# Mutating a minibinder against a betaproteobacterial GAF domain-containing protein

The target was a GAF domain-containing protein from Betaproteobacteria.

Target sequence: MTQRKSTGEHLTTLMQATSKFRGDKSLAAFVLSLTREFSTRLAFITEKRVPQAHALAMADREDLKQPVYYDHRQTPCRAVLDGEVVSVPCNVADIYPGHAGLQSYLGVPLFDTTGQVIGLVAVMDERPFEDVEGIKQVLVLLAPRIAAELECVRLTRSNTGAPAPQGVFTLRSPDALPPEPVERKA

Starting binder: MFDFESMSAEELEEFRERNDRLAIELLEEIRRRGGGSDDDDEEIAYHLDVLYHREFSAAYVILRRARQ

This is the structural model for those sequences.
């Protein structure tokens, strides 16, 4: 396909890929569908939590990752969890130093029915976004559907077996070299 | 105003499935009309917002009951 899809065509594909799933399975389907539809390296859905945000679903291309907690305070996710759409189509690491190996970020808040932010959906890539406004429009229009599923997951959380907080996860390219580990056996 | 509390779990899930189908049908209709204009995007946003808030409300009742 050499022609650019419309907003409606993207939404149709994404809804078709996800509408048969509910709860945790729907969140997983959304992130996998987003990386496939927009050819981004990463897509994730994060629940607003204190003290660290909780990425309930994350896709690395077609690889579904385990849920993880992360410190969102020095990331664009902070502003998104305050209710802002954050669009950084290129050079994201110049603004957010912890994003080594990434070029682009787009995050959209998820609101519950009372208007409170309960989470976010985001995509990130190692390349600049070619059409960040097109992706943004799709995510903004899809966000209420994702928010509905996230709220349902939050209500059943005690049965998910979510991992305990384990430290800091930095939003960076999976291919970027990690910091040198501290010797555990020293 | 829907009274989701009066519906059975089966009725609530059928409602959610109908909502998803309506959303897809709306998007397909707009594409059929040649879609992509700014006016179409506002129409999409309005109808999806309504449909998805209803879907959330129905899902909330289903899952709240499952936790009891």
């Amino acid at each position: 396909m050499t022609q650019r899809k419309s907003t409606g065509e993207h939404l149709t594909t994404l809804m078709q890929a996800t509408s048969k799933f509910r709860g945790d399975k729907s969140l997983a389907a959304f992130v996998l569908s987003l990386t496939r539809e927009f050819s981004t390296r990463l897509a994730f859905i994060t629940e607003k939590r204190v003290p660290q945000a909780h990425a309930l679903a994350m896709a690395d291309r077609e690889d579904l990752k385990q849920p993880v907690y992360y410190d969102h305070r020095q990331t664009p996710c902070r502003a998104v969890l305050d209710g802002e759409v954050v669009s950084v189509p290129c050079n994201v690491a110049d603004i957010y130093p912890g994003h080594a190996g990434l070029q682009s970020y787009l995050g959209v808040p998820l609101f519950d029915t009372t208007g409170q932010v309960i989470g976010l959906v985001a995509v990130m890539d190692e390349r600049p976004f070619e059409d960040v406004e097109g992706i943004k429009q799709v995510l903004v229009l899809l966000a209420p559907r994702i928010a509905a599923e996230l709220e349902c997951v939050r209500l059943t959380r005690s049965n998910t077996g979510a991992p305990a907080p384990q430290g800091v996860f930095t939003l960076r390219s999976p291919d970027a070299l990690p910091p040198e580990p501290v010797e555990r056996k020293a | 105003m829907f009274d989701f509390e009066s519906m059975s779990a089966e009725e609530l899930e059928e409602f959610r499935e109908r909502n998803d189908r309506l959303a897809i049908e709306l998007l397909e209709e707009i594409r059929r009309r040649g879609g992509g204009s700014d006016d179409d995007d506002e129409e999409i946003a309005y109808h999806l917002d309504v449909l998805y808030h209803r879907e959330f409300s129905a899902a909330y009742v289903i899952l709240r009951r499952a936790r009891q």

Every structure and binding outcome described here came from prediction, and none from measurement.

1. The first candidate changed the binder's Arg31 to Val and Asp41 to Leu. Arg31, on the first helix, had rested against target Glu9, while Asp41, on the second, had hydrogen-bonded to target Gln137. The pair was predicted to boost binding, and this candidate replaced the starting design as the reference. The binder settled differently, with Val31 against target Gly8 and Glu9 and Leu41 against target Thr7. Binder Leu27 also reached target Met15, and new hydrogen bonds joined binder Glu28 to target Gln16 and the backbones of binder Gly35 and target Gly8. Trading two charges for nonpolar side chains probably let this end sit closer.

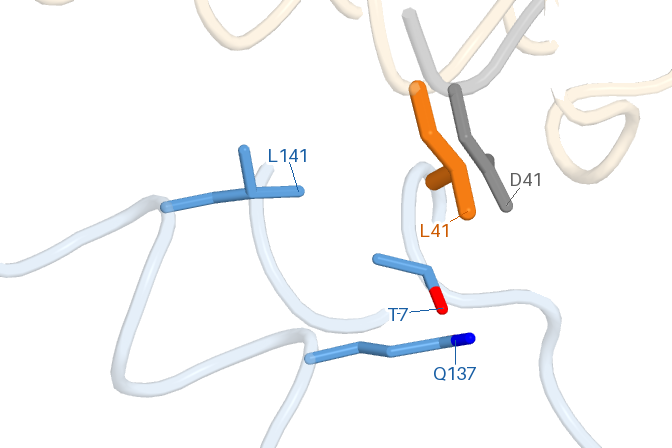
Binder Asp41 to Leu, with the old side chain gray, the new one orange, and target Thr7, Gln137 and Leu141 blue. Here and below, any dashes link polar atoms that lie close in one sampled model; the text follows the consensus of the predictions, so the two can differ.

2. Next, binder Val31 and Glu55 were both mutated to Ala. Val31 had covered target Gly8 and Glu9, and Glu55, on the second helix, had formed a salt bridge with target Arg22 while lying near target Glu149. The candidate ranked far lower than the reference. It could not be placed reliably on the target, so lost packing and the lost salt bridge were both possible causes.

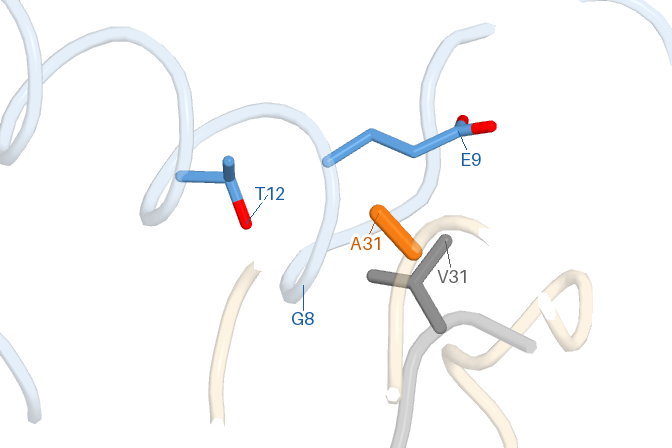
Binder Val31 to Ala, with target Gly8, Glu9 and Thr12.

3. Three binder mutations came together: Arg16 to Lys, Ile24 to Leu and His53 to Pro. On the first helix, Arg16 had lain against target Arg22, and Ile24 against target Met15 and Gln16; on the second, His53 had touched target Thr113. The set was expected to hurt badly and gave no dependable complex. Proline, which tends to break helices, was a natural suspect, though its effect was not isolated.

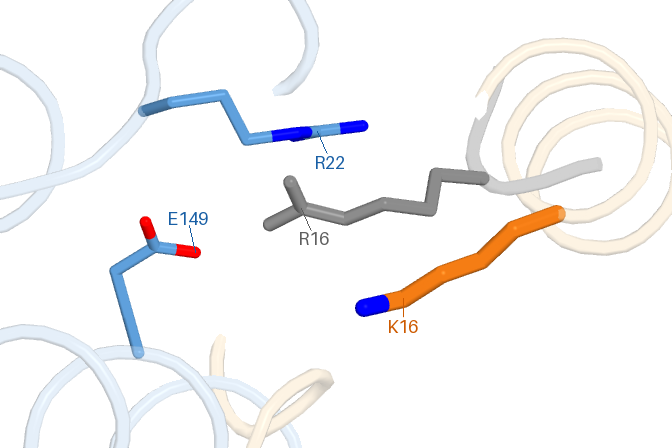
Binder Arg16 to Lys, overlaid on the reference's placement, with target Arg22 and Glu149.

4. This candidate took binder Leu27 to Ser and Glu28 to Ile. Leu27 had nestled among target Leu11, Thr12 and Met15, and its neighbour had hydrogen-bonded to target Gln16. Much weaker binding was predicted, with no trustworthy arrangement of the two chains. Serine was probably too small and polar for that largely hydrophobic patch, and an isoleucine side chain could not supply the hydrogen bond.

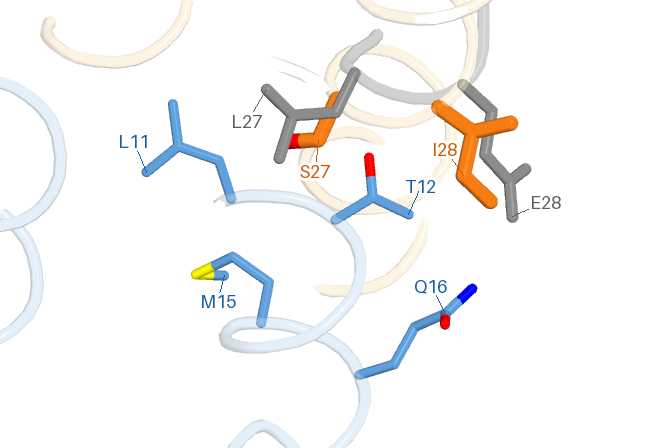
Binder Leu27 to Ser and Glu28 to Ile, overlaid on the reference's placement, with target Leu11, Thr12, Met15 and Gln16.

5. Binder Arg16 to Lys was then paired with Glu28 to Asp, altering the residues that met target Arg22 and Gln16, respectively. The candidate was far inferior by the score, although both charges were preserved. Its docking was too uncertain to explain why; perhaps the shorter aspartate could not reach target Gln16.

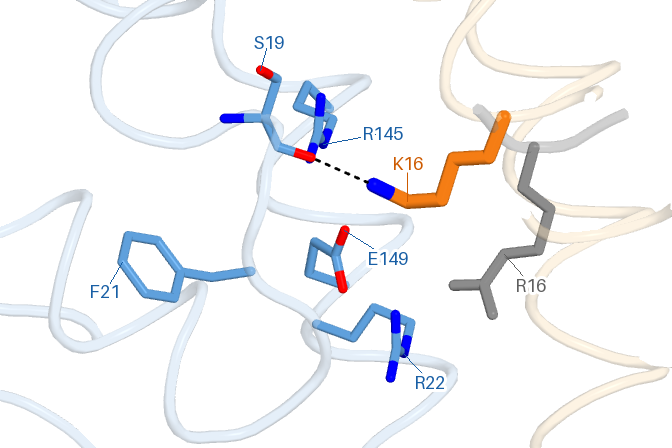
Binder Arg16 to Lys, with target Ser19, Phe21, Arg22, Arg145 and Glu149.

6. The next pair was binder Leu27 to Glu and Phe56 to Met. Leu27 had contacted target Leu11, Thr12 and Met15, and Phe56, on the second helix, had lain across target Thr113, Glu151 and Cys152. These mutations were predicted to diminish binding sharply, and no clear binding mode emerged. A charge in the hydrophobic patch was plausibly costly, consistent with the serine candidate, but losing the aromatic ring may also have mattered.

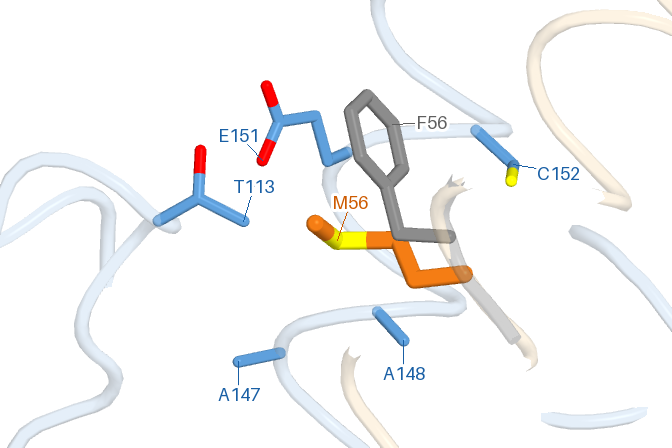
Binder Phe56 to Met, with target Thr113, Ala147, Ala148, Glu151 and Cys152.

7. Binder Arg16 and Leu48 were both mutated to Phe. Arg16 had sat beside the similarly charged target Arg22, while Leu48, on the second helix, had only grazed target Leu141 and Pro144. Predicted to bind more tightly, this candidate became the reference. Phe16 hydrogen-bonded through its backbone to target Arg22, and Phe48 reached target Met15. Relief of charge repulsion, fuller hydrophobic packing, or both could have accounted for the gain.

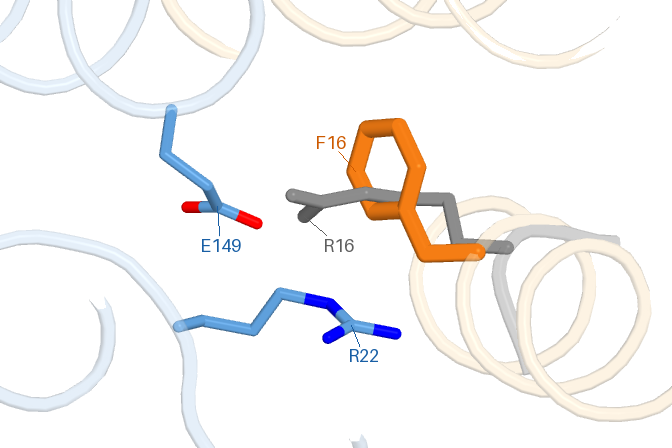
Binder Arg16 to Phe, with target Arg22 and Glu149.

8. This candidate combined binder Phe48 to Tyr with Tyr60 to Val. Phe48 had leaned on target Met15, whereas Tyr60, farther along the same helix, had no consistent partner. It ranked far lower and yielded no credible complex. Burying a hydroxyl near the methionine may have been unfavorable, and valine may have weakened the helix.

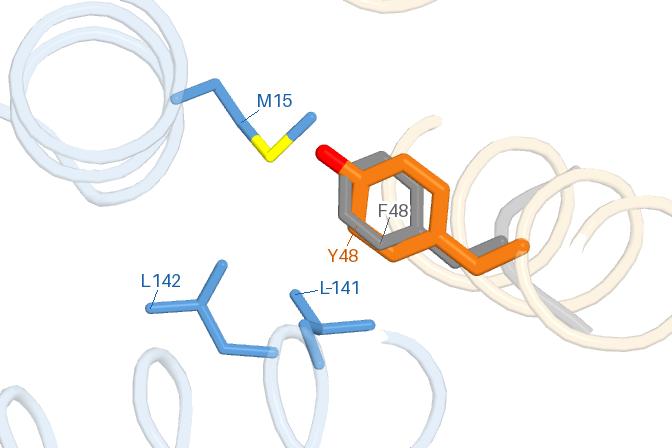
Binder Phe48 to Tyr, with target Met15, Leu141 and Leu142.

9. On the binder's second helix, Ile44 went to Leu and Tyr52 to Asp. Ile44 had bridged target Leu11 and Leu141, and Tyr52 had lain over target Pro144 and Arg145. The change was expected to hurt greatly. Leu44 kept only target Leu141, and Asp52 formed a salt bridge with target Arg145 but left Pro144. The new charge pair apparently could not repay the packing lost at the two positions.

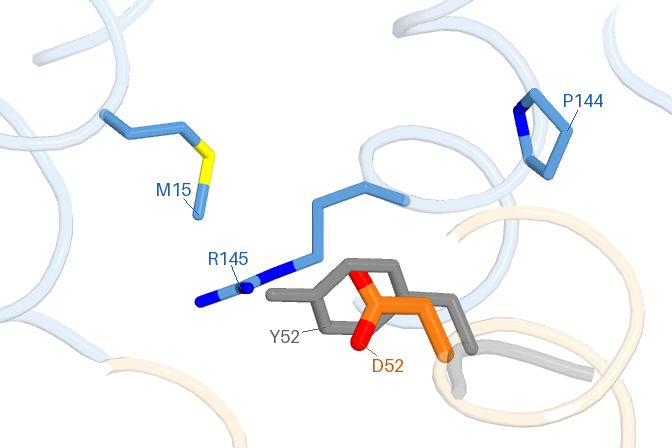
Binder Tyr52 to Asp, with target Met15, Pro144 and Arg145.

10. Binder Gly36 to Asp, in the loop between the helices, came with His47 to Thr in the second helix. Neither original residue had touched the target consistently. The candidate was superior by the score and was carried forward as the reference. Asp36 just brushed target Ser6, Thr47 made no lasting contact, and binder Phe48 now also met target Arg145. These small differences did not clearly explain the improvement.

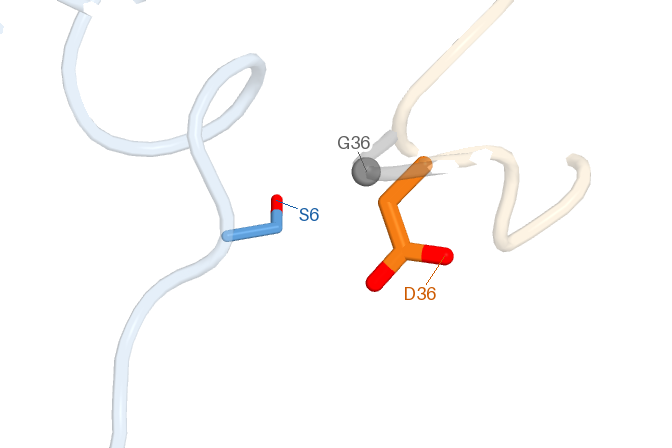
Binder Gly36 to Asp, with target Ser6.

11. Next came binder Phe2 to Tyr and Tyr52 to Gln. Phe2, near the amino terminus, had no regular target contact, while Tyr52 had covered target Pro144 and Arg145. The pair was predicted to diminish binding. Tyr2 stayed unengaged, but the binder moved, and Gln52 hydrogen-bonded to target Glu151 and the backbone of target Phe111 while touching Thr113, Pro144 and Ala148. Binder Glu55 also gained a salt bridge with target Arg145. The added polar contacts were seemingly worth less than the ring.

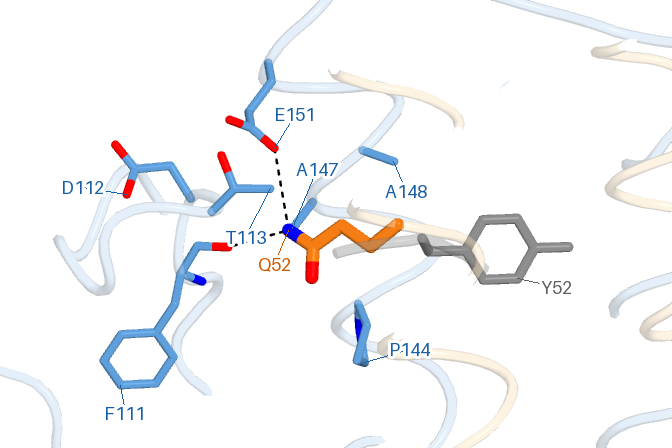
Binder Tyr52 to Gln, with target residues including Phe111, Thr113, Pro144, Ala148 and Glu151.

12. Binder Phe16 to Gln was combined with Arg64 to Ser. Phe16 had rested on target Arg22, and Arg64, late in the second helix, had lacked a stable partner. Predicted binding was essentially unchanged, so the reference stood. In the repositioned binder, Gln16 scarcely reached target Arg22, Ser64 met target Leu155, and Phe48 picked up target Leu142. Either gains offset losses, or the ring at position 16 mattered little.

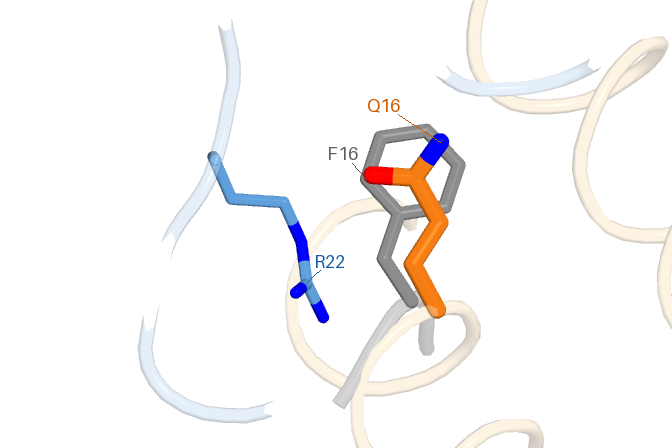
Binder Phe16 to Gln, with target Arg22.

13. This candidate carried binder Asp20 to Lys, Tyr52 to Trp and His53 to Phe. Asp20, on the first helix, had touched target Met15 and Ser19 and formed a salt bridge with target Arg145. Tyr52 had met target Pro144 and Arg145, and His53 target Thr113. The candidate ranked far lower, with no reliable placement. Lysine was probably repelled by the target's nearby arginines, though the bulkier rings may also have fitted poorly.

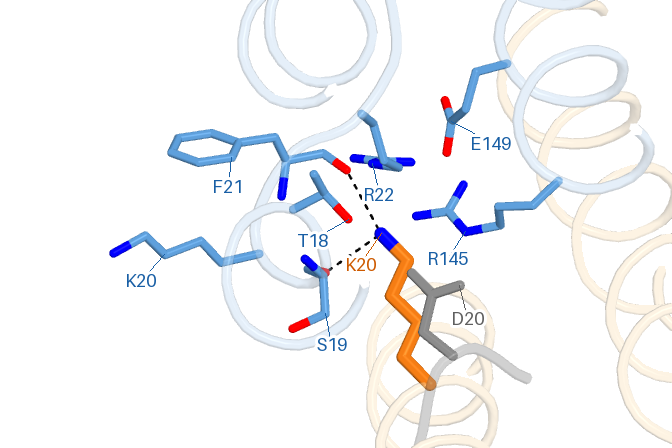
Binder Asp20 to Lys, with target residues including Ser19, Arg22, Arg145 and Glu149.

14. Binder Asp20 to Asn came with Asp38 to Pro and Leu63 to His, at opposite ends of the second helix. Only Asp20 had engaged the target steadily, at Met15, Ser19 and Arg145. The trio was expected to help and gave a new reference. Asn20 hydrogen-bonded to target Arg145 and the backbone of target Ser19. The binder readjusted so that its His63, Phe56 and Tyr60 all met target Leu155, while its Phe48 left target Arg145. The salt bridge thus appeared dispensable here, and the new packing may have contributed, but no single mutation could be credited.

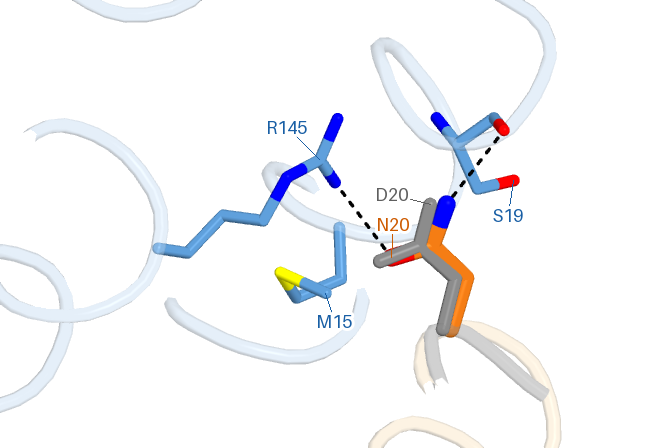
Binder Asp20 to Asn, with target Met15, Ser19 and Arg145.

15. Binder Phe16, Ile44 and Phe56 were each mutated to Leu. Phe16 had contacted target Arg22, Ile44 target Leu11 and Leu141, and Phe56 target Glu151 and Leu155. The candidate was predicted to bind far more weakly. Leu16 kept its partner, but Leu44 lost target Leu141 and Leu56 lost target Leu155. Thinner hydrophobic packing probably outweighed new contacts from binder Asp36 to target Ser6 and Thr7.

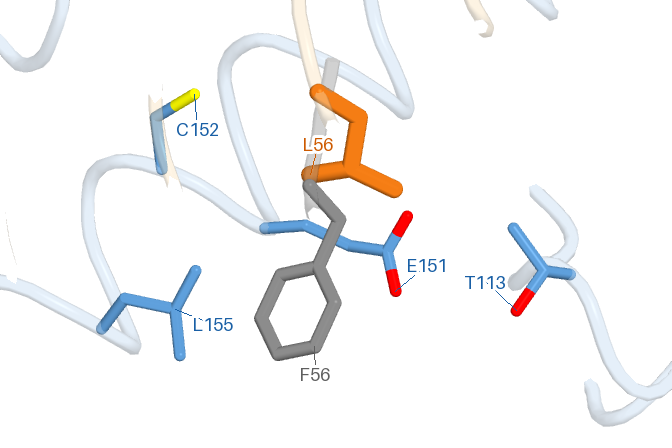
Binder Phe56 to Leu, with target Thr113, Glu151, Cys152 and Leu155.

Candidate 14 was the best overall, ranking far higher than the start, with a confidently predicted interface. It accumulated the mutations of candidates 1, 7, 10 and 14.

Final binder: MFDFESMSAEELEEFFERNNRLAIELLEEIVRRGGDSPDDLEEIAYTFDVLYHREFSAAYVIHRRARQ

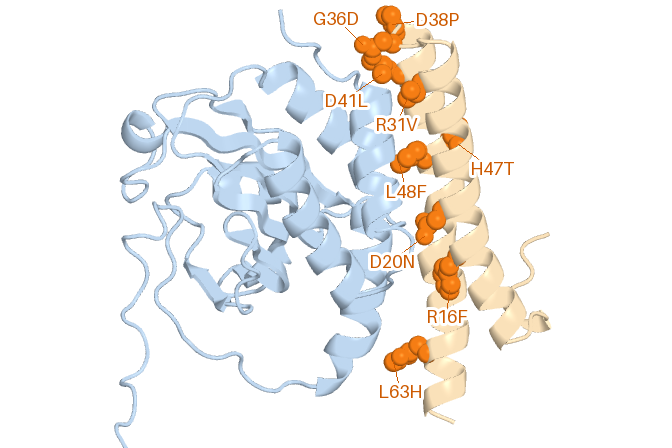
The final complex, with the target pale blue, the binder pale orange, and side chains that differ from the start as orange spheres.

The predictions favored nonpolar coverage of the target's Leu11, Met15 and Leu141 by binder Ile24, Leu27, Ile44 and Phe48, flanked by binder Val31 and Leu41 near target Thr7 to Glu9. They also favored rings along the second helix: Tyr52 over target Pro144 and Arg145, His53 at target Thr113, and Phe56, Tyr60 and His63 around target Leu155. At the polar sites, the preferred design placed an uncharged residue 16 beside target Arg22, with hydrogen bonds from binder Asn20 to target Ser19 and Arg145 and from binder Glu28 to target Gln16.

Because mutations always came in groups, the cautions remained inferences. The predictions disfavored binders with lysine at 16 or 20, a polar residue at 27, tyrosine at 48, proline at 53, or the tested replacements for Glu28, Tyr52 and Phe56. Even leucine at 44 reached only one of the two target leucines that isoleucine spanned, and extra polar contacts did not appear to make up for such lost packing.